# Substitutions in a minibinder against a plant ADF-H domain protein

The target was an ADF-H (actin-depolymerizing factor homology) domain-containing protein from flowering plants (Mesangiospermae).

Target sequence: MANAASGIDVHDDCKLRFLELKAKRTHRFIVYKIEEKQKQVVVEKVACLPADECRYAIYDFDFVTAENCQKSMIFFIAWCLDIAKVRSKMIYASSKDRFKRELDGIQVELQATDPTEMDLDVFRSRAN

Starting 76-residue minibinder: QKRKYDFFDEDDEELFEIFKAIFEDADREGKEKFVKKQKSFGISIEDLYYFAIEFYEKYPVDEEKLLEFLDFLEQQ

The site centered on the target helix spanning Val86 to Asp97. Around it lay strand residues Lys39, Ala78, Cys80 and Gln111, helical Glu36, and an N-terminal loop carrying Ser6 and Ile8. All complex structures were predicted, and effects on binding were judged from those models rather than measured.

## Trial 1: S40K

S40K was predicted to be tolerated, with no advantage over the starting design. Ser40, in binder helix 2, had only grazed target Gln111 and Thr113. Lysine formed a salt bridge with target Glu109 but also approached Lys96, so attraction and repulsion may have cancelled. The starting design remained the running best.

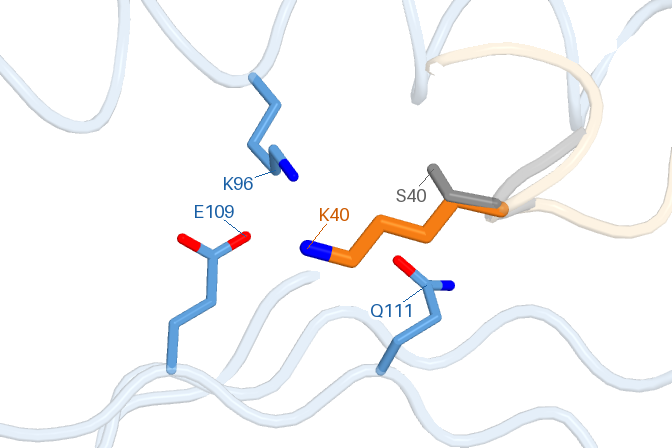
S40K, with the old side chain in gray, the new one in orange, and target Lys96, Glu109 and Gln111 in blue. In every panel, a dashed line is a polar contact in that particular model; only those that persist from model to model count as bonds in the text.

## Trial 2: I43V

I43V was expected to enhance affinity and was carried forward. In a binder loop, Ile43 had rested against target Val86, Lys89 and Met90, and valine kept the contacts with Lys89 and Met90. The smaller branched side chain may have fitted more easily, though no new contact explained the gain.

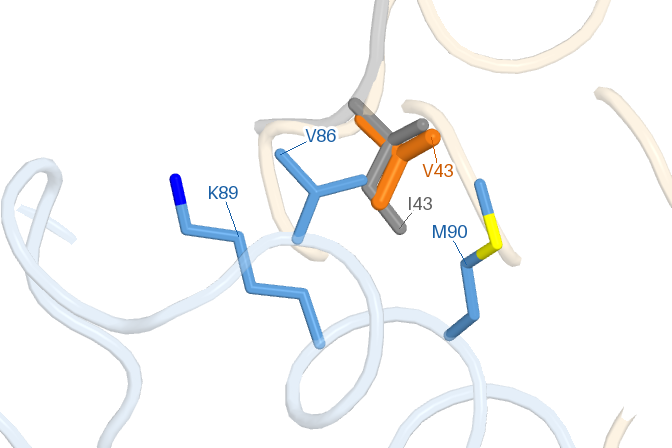
I43V beside target Val86, Lys89 and Met90.

## Trial 3: F41Y/F51I

F41Y/F51I was strongly disfavored by the calculation and was dropped. Binder Phe41 had occupied a pocket lined by target Ala78, Cys80, Tyr92, Ala93, Lys96 and Gln111, while binder Phe51 touched target Met90. The variant could not be placed reliably on the target. Burying a tyrosine hydroxyl may have been costly, but neither substitution was tested alone.

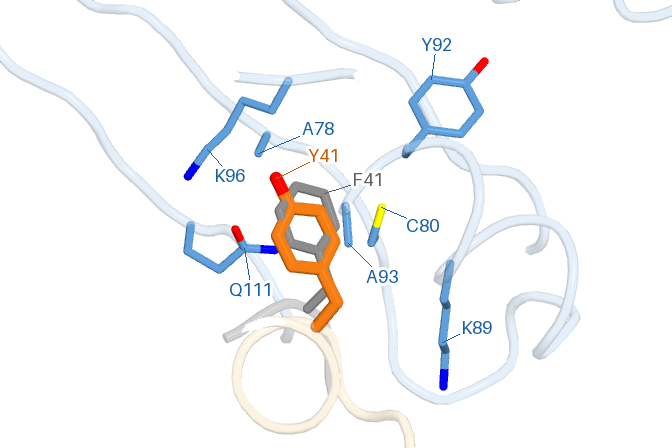
F41Y among target residues including Ala78, Cys80, Tyr92 and Ala93.

## Trial 4: E14I

With E14I, the design was predicted to bind more tightly and became the running best. Glu14, in binder helix 1, had contacted target Ile8. Isoleucine kept that contact and also reached target Glu36 and Ile91. A branched hydrocarbon probably suited the patch formed by the target's isoleucines better than a carboxylate did.

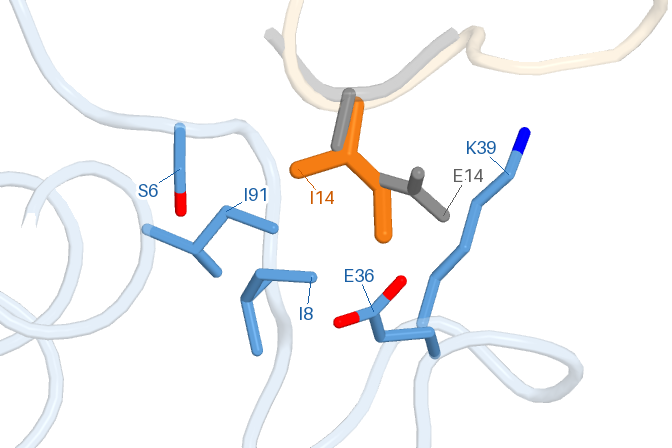
E14I with target Ile8, Glu36, Lys39 and Ile91.

## Trial 5: E17D

E17D left predicted binding essentially unchanged and was not kept. Glu17, in binder helix 1, had no consistent partner, and aspartate only brushed target Ala5, Ser6 and Lys39. Shortening a peripheral side chain while preserving its charge apparently mattered little.

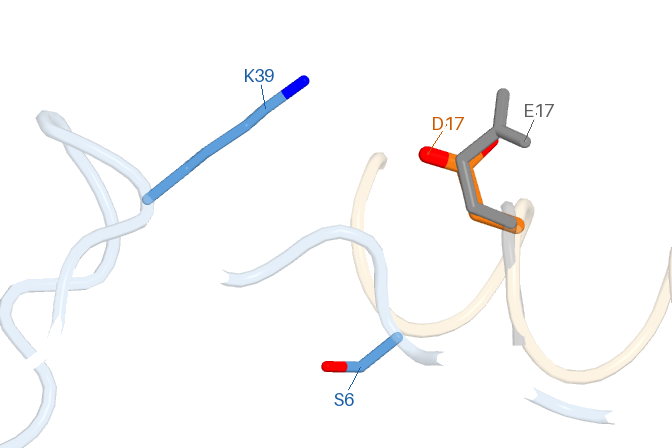
E17D near target Ser6 and Lys39.

## Trial 6: D9E/Q38N

D9E/Q38N gave a predicted gain, and both substitutions joined the running best. In a binder loop, Asp9 had made no lasting contact, whereas the longer glutamate formed a salt bridge with target Arg87, despite lying near the like charge of target Glu36. In binder helix 2, Gln38 had touched target Met90 and hydrogen-bonded to Ser94, while asparagine hardly reached the surface. The new salt bridge was a plausible contributor, but the effects were not separated.

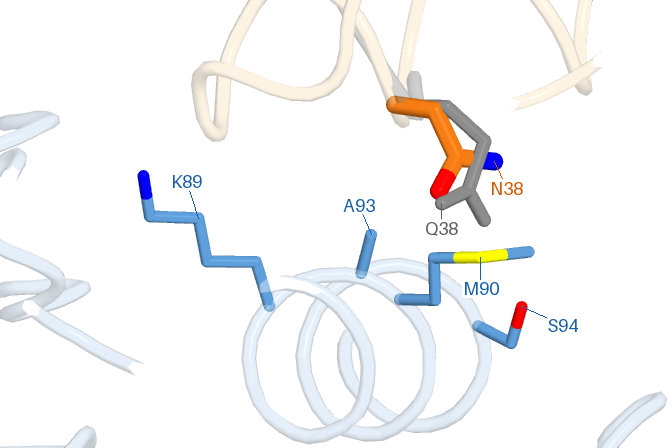
Q38N alongside target Lys89, Met90, Ala93 and Ser94.

## Trial 7: K20Y/S40K

The calculation favored K20Y/S40K, and the pair was carried forward. Binder position 20 had no persistent target contact as lysine or tyrosine, and Lys40, like serine, only skimmed target Gln111 and Thr113. Elsewhere, binder Leu15 and Ile18 gained contact with target Met90. The benefit may therefore have been indirect, and it could not be assigned to either substitution.

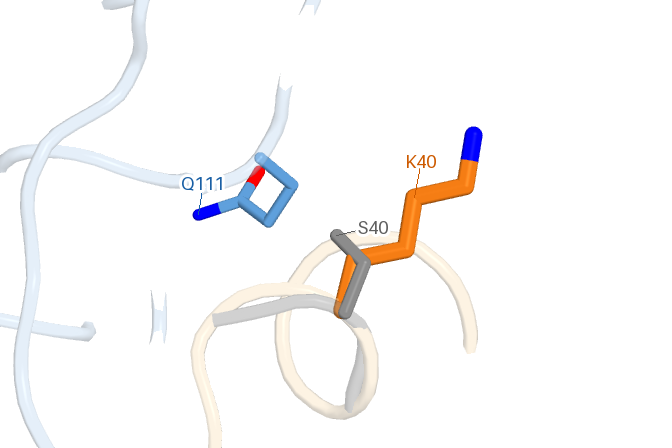
S40K next to target Gln111.

## Trial 8: F34I/F41L

F34I/F41L was predicted to be severely damaging and was discarded. Binder Phe34 had only grazed target Ser94, whereas Phe41 had filled the pocket around target Cys80 and Tyr92. No dependable binding arrangement emerged for the variant. Removing these rings may have impaired both the pocket fit and the support of helix 2, in unknown proportions.

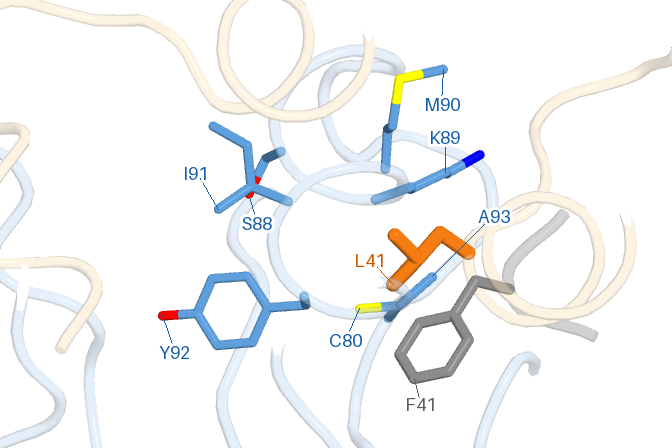
F41L, with the variant laid onto the earlier design's pose, near target Cys80, Lys89, Tyr92 and Ala93.

## Trial 9: I18T/F34T

I18T/F34T was expected to reduce affinity, so the running best stood. Binder Ile18 had lain against target Ser6, Met90, Ile91 and Ser94, but threonine touched only Ala4 and Ser6 in the target's loop. Binder Thr34 hydrogen-bonded to the backbone of target Ala4, and binder Leu15 and Phe51 lost contacts with the central helix. New polar interactions apparently did not repay the lost nonpolar contact, although neither substitution was isolated.

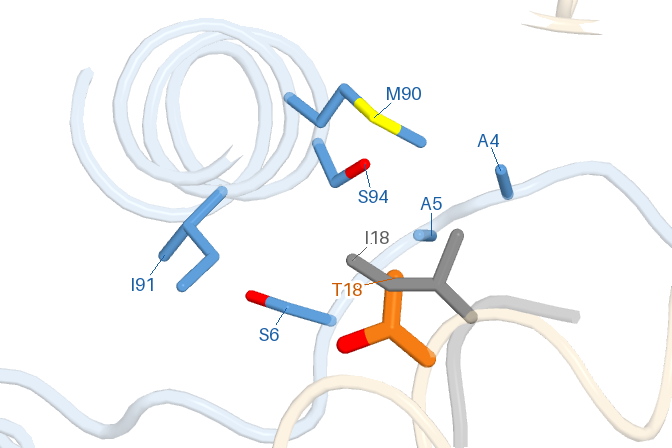
I18T with target Ala4, Ser6, Met90, Ile91 and Ser94.

## Trial 10: L15E

L15E brought a predicted loss and was set aside. Leu15, in binder helix 1, had nestled against target Arg87, Met90 and Ile91. Glutamate retained only Arg87, forming a salt bridge while binder Glu9 lost its own to that arginine. The design seemed to have surrendered hydrophobic contact merely to exchange one ion pair for another.

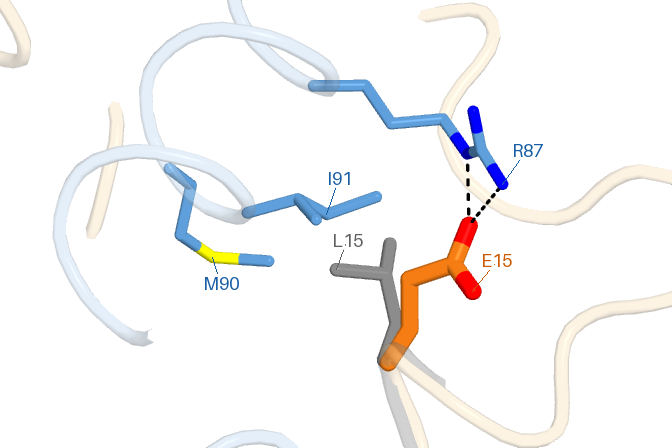
L15E beside target Arg87, Met90 and Ile91.

## Trial 11: I14N

The I14N variant was predicted to bind more weakly and was not retained. Binder Ile14 had fitted against target Ile8, Glu36 and Ile91. Asparagine instead hydrogen-bonded to target Lys39 and the Glu36 backbone, and binder Glu13 lost its salt bridge to Lys39. Together with the earlier glutamate, this suggested that position 14 was better served by a nonpolar side chain.

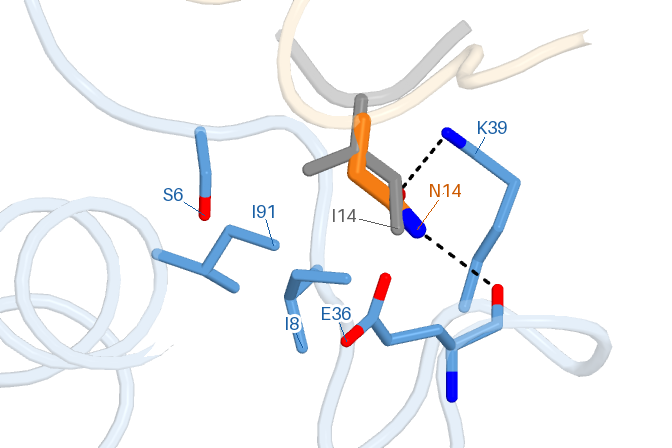
I14N among target Ile8, Glu36, Lys39 and Ile91.

## Trial 12: N38W

N38W produced a large predicted loss and was rejected. Binder Asn38 had scarcely met target Met90 and Ala93. Tryptophan pressed against Met90 and hydrogen-bonded to its backbone and to target Ser94, but binder Leu15, Ile18 and Phe19 all lost contact with Met90. The bulky indole probably made its own contacts at the expense of helix 1.

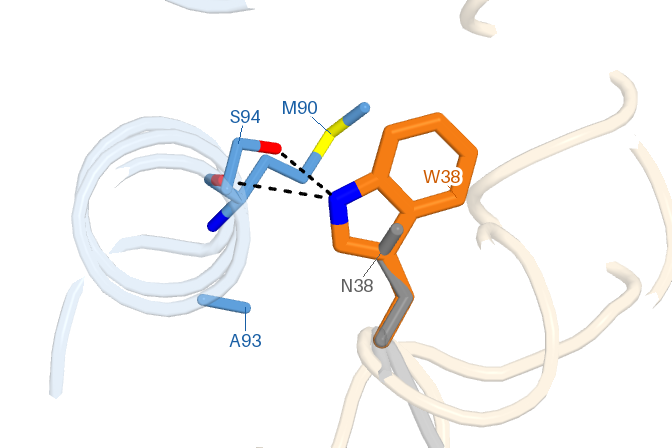
N38W with target Met90, Ala93 and Ser94.

## Trial 13: K40S/F51M

K40S/F51M was predicted to be neutral, leaving the running best in place. Binder position 40 stayed at the fringe of target Gln111 and Thr113. In binder helix 3, methionine preserved Phe51's contacts with target Val86 and Met90, though not Arg87. A flexible hydrophobic chain seemed an adequate replacement for the ring, at least in this pairing.

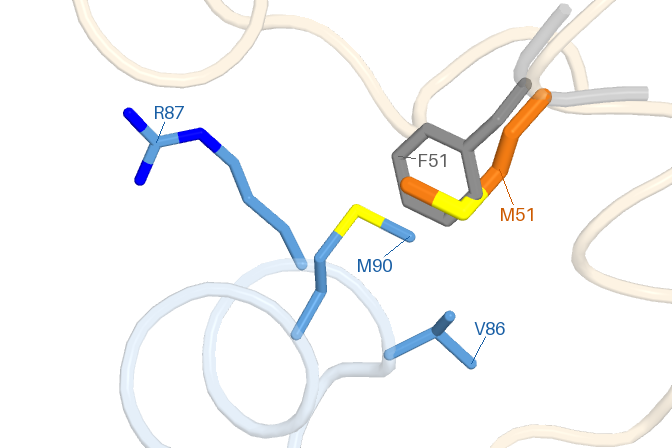
F51M near target Val86, Arg87 and Met90.

## Trial 14: K40L

No appreciable change in affinity was expected from K40L, and it was not adopted. Leucine settled against target Gln111, which binder Lys40 had only brushed. The similar results with serine, lysine and leucine suggested a permissive position at the rim.

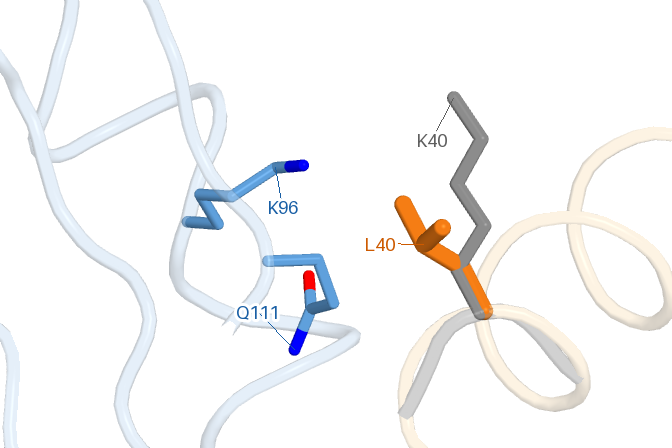
K40L beside target Lys96 and Gln111.

## Trial 15: F41V

F41V was disfavored by the calculation and was not kept. Valine touched target Cys80, Lys89 and Ala93 but lost the ring's contacts with Ala78, Tyr92, Lys96 and Gln111. This trial isolated binder position 41 and suggested that hydrophobicity was insufficient without the size to fill the pocket.

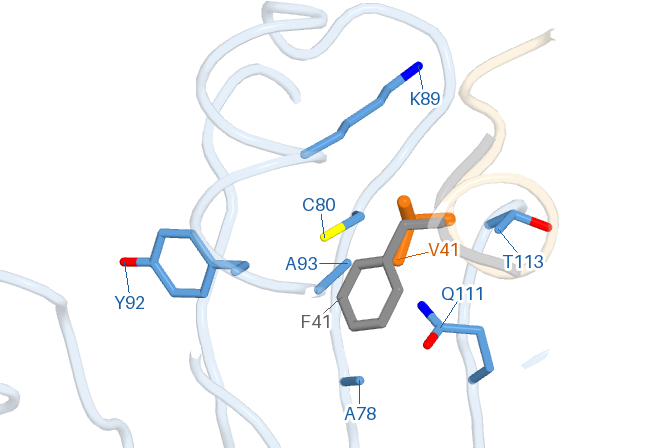
F41V among target residues including Ala78, Cys80, Lys89, Tyr92 and Ala93.

## Trial 16: E9D/D12W

E9D/D12W was predicted to be damaging and was dropped. Binder loop residues Glu9 and Asp12 had each formed a salt bridge with target Arg87, and neither replacement held a consistent target contact. Loss of this charge pairing was the likely cause, though the share of each substitution remained unknown.

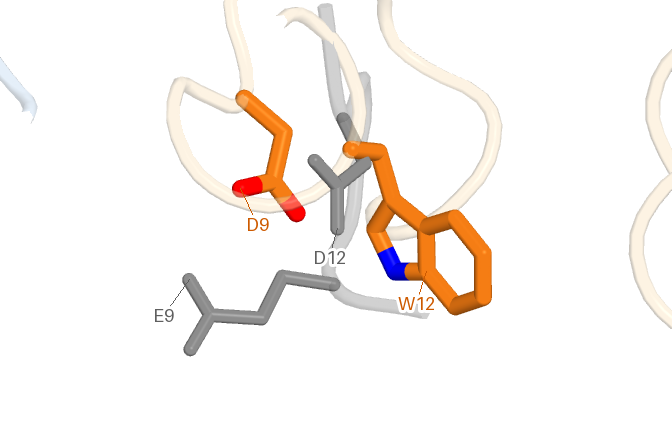
E9D/D12W, with the old binder laid onto the new pose and no target residue close enough to be drawn.

## The overall best: D9E/E14I/K20Y/Q38N/S40K/I43V

The design from trial 7 was the overall best. It was strongly favored over the starting design by the calculation, and its interface was modelled with confidence.

Final sequence: QKRKYDFFEEDDEILFEIFYAIFEDADREGKEKFVKKNKKFGVSIEDLYYFAIEFYEKYPVDEEKLLEFLDFLEQQ

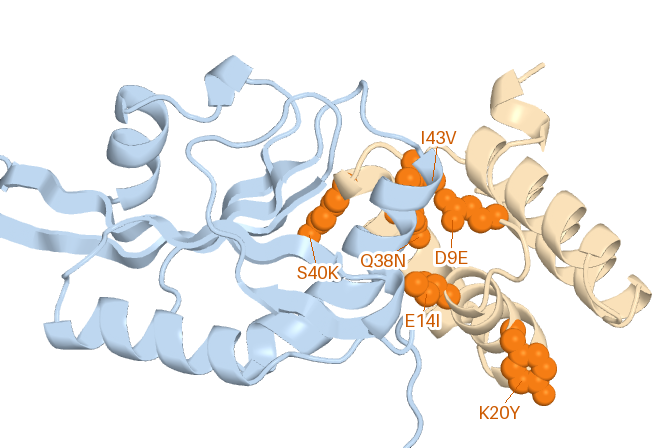
The final complex, with the target in pale blue, the binder in pale orange and the side chains that differ from the start as orange spheres.

## What the predictions favored against this target

The predictions favored nonpolar coverage of target Val86, Met90 and Ile91. Binder Ile14, Leu15, Ile18 and Phe19 supplied it from helix 1, joined by a compact valine at 43 and phenylalanine or methionine at 51. In the pocket beside target Cys80 and Tyr92, binder Phe41 was preferred, as every variant that replaced it fared worse.

Around this core, the favored design paired binder Glu9 and Asp12 with target Arg87, binder Glu13 with target Lys39, and binder Lys37 with target Asp97. Binder position 17 accepted either acidic residue, and position 40 accepted varied chemistry.

The calculations argued against polar residues at binder positions 14 and 15, a smaller side chain at 41, and tryptophan in place of the small Asn38. Paired substitutions also cautioned against threonines at 18 and 34 and against disrupting the acidic loop's reach to target Arg87. Added hydrogen bonds or salt bridges brought no predicted benefit when they came at the cost of the hydrophobic core of the interface.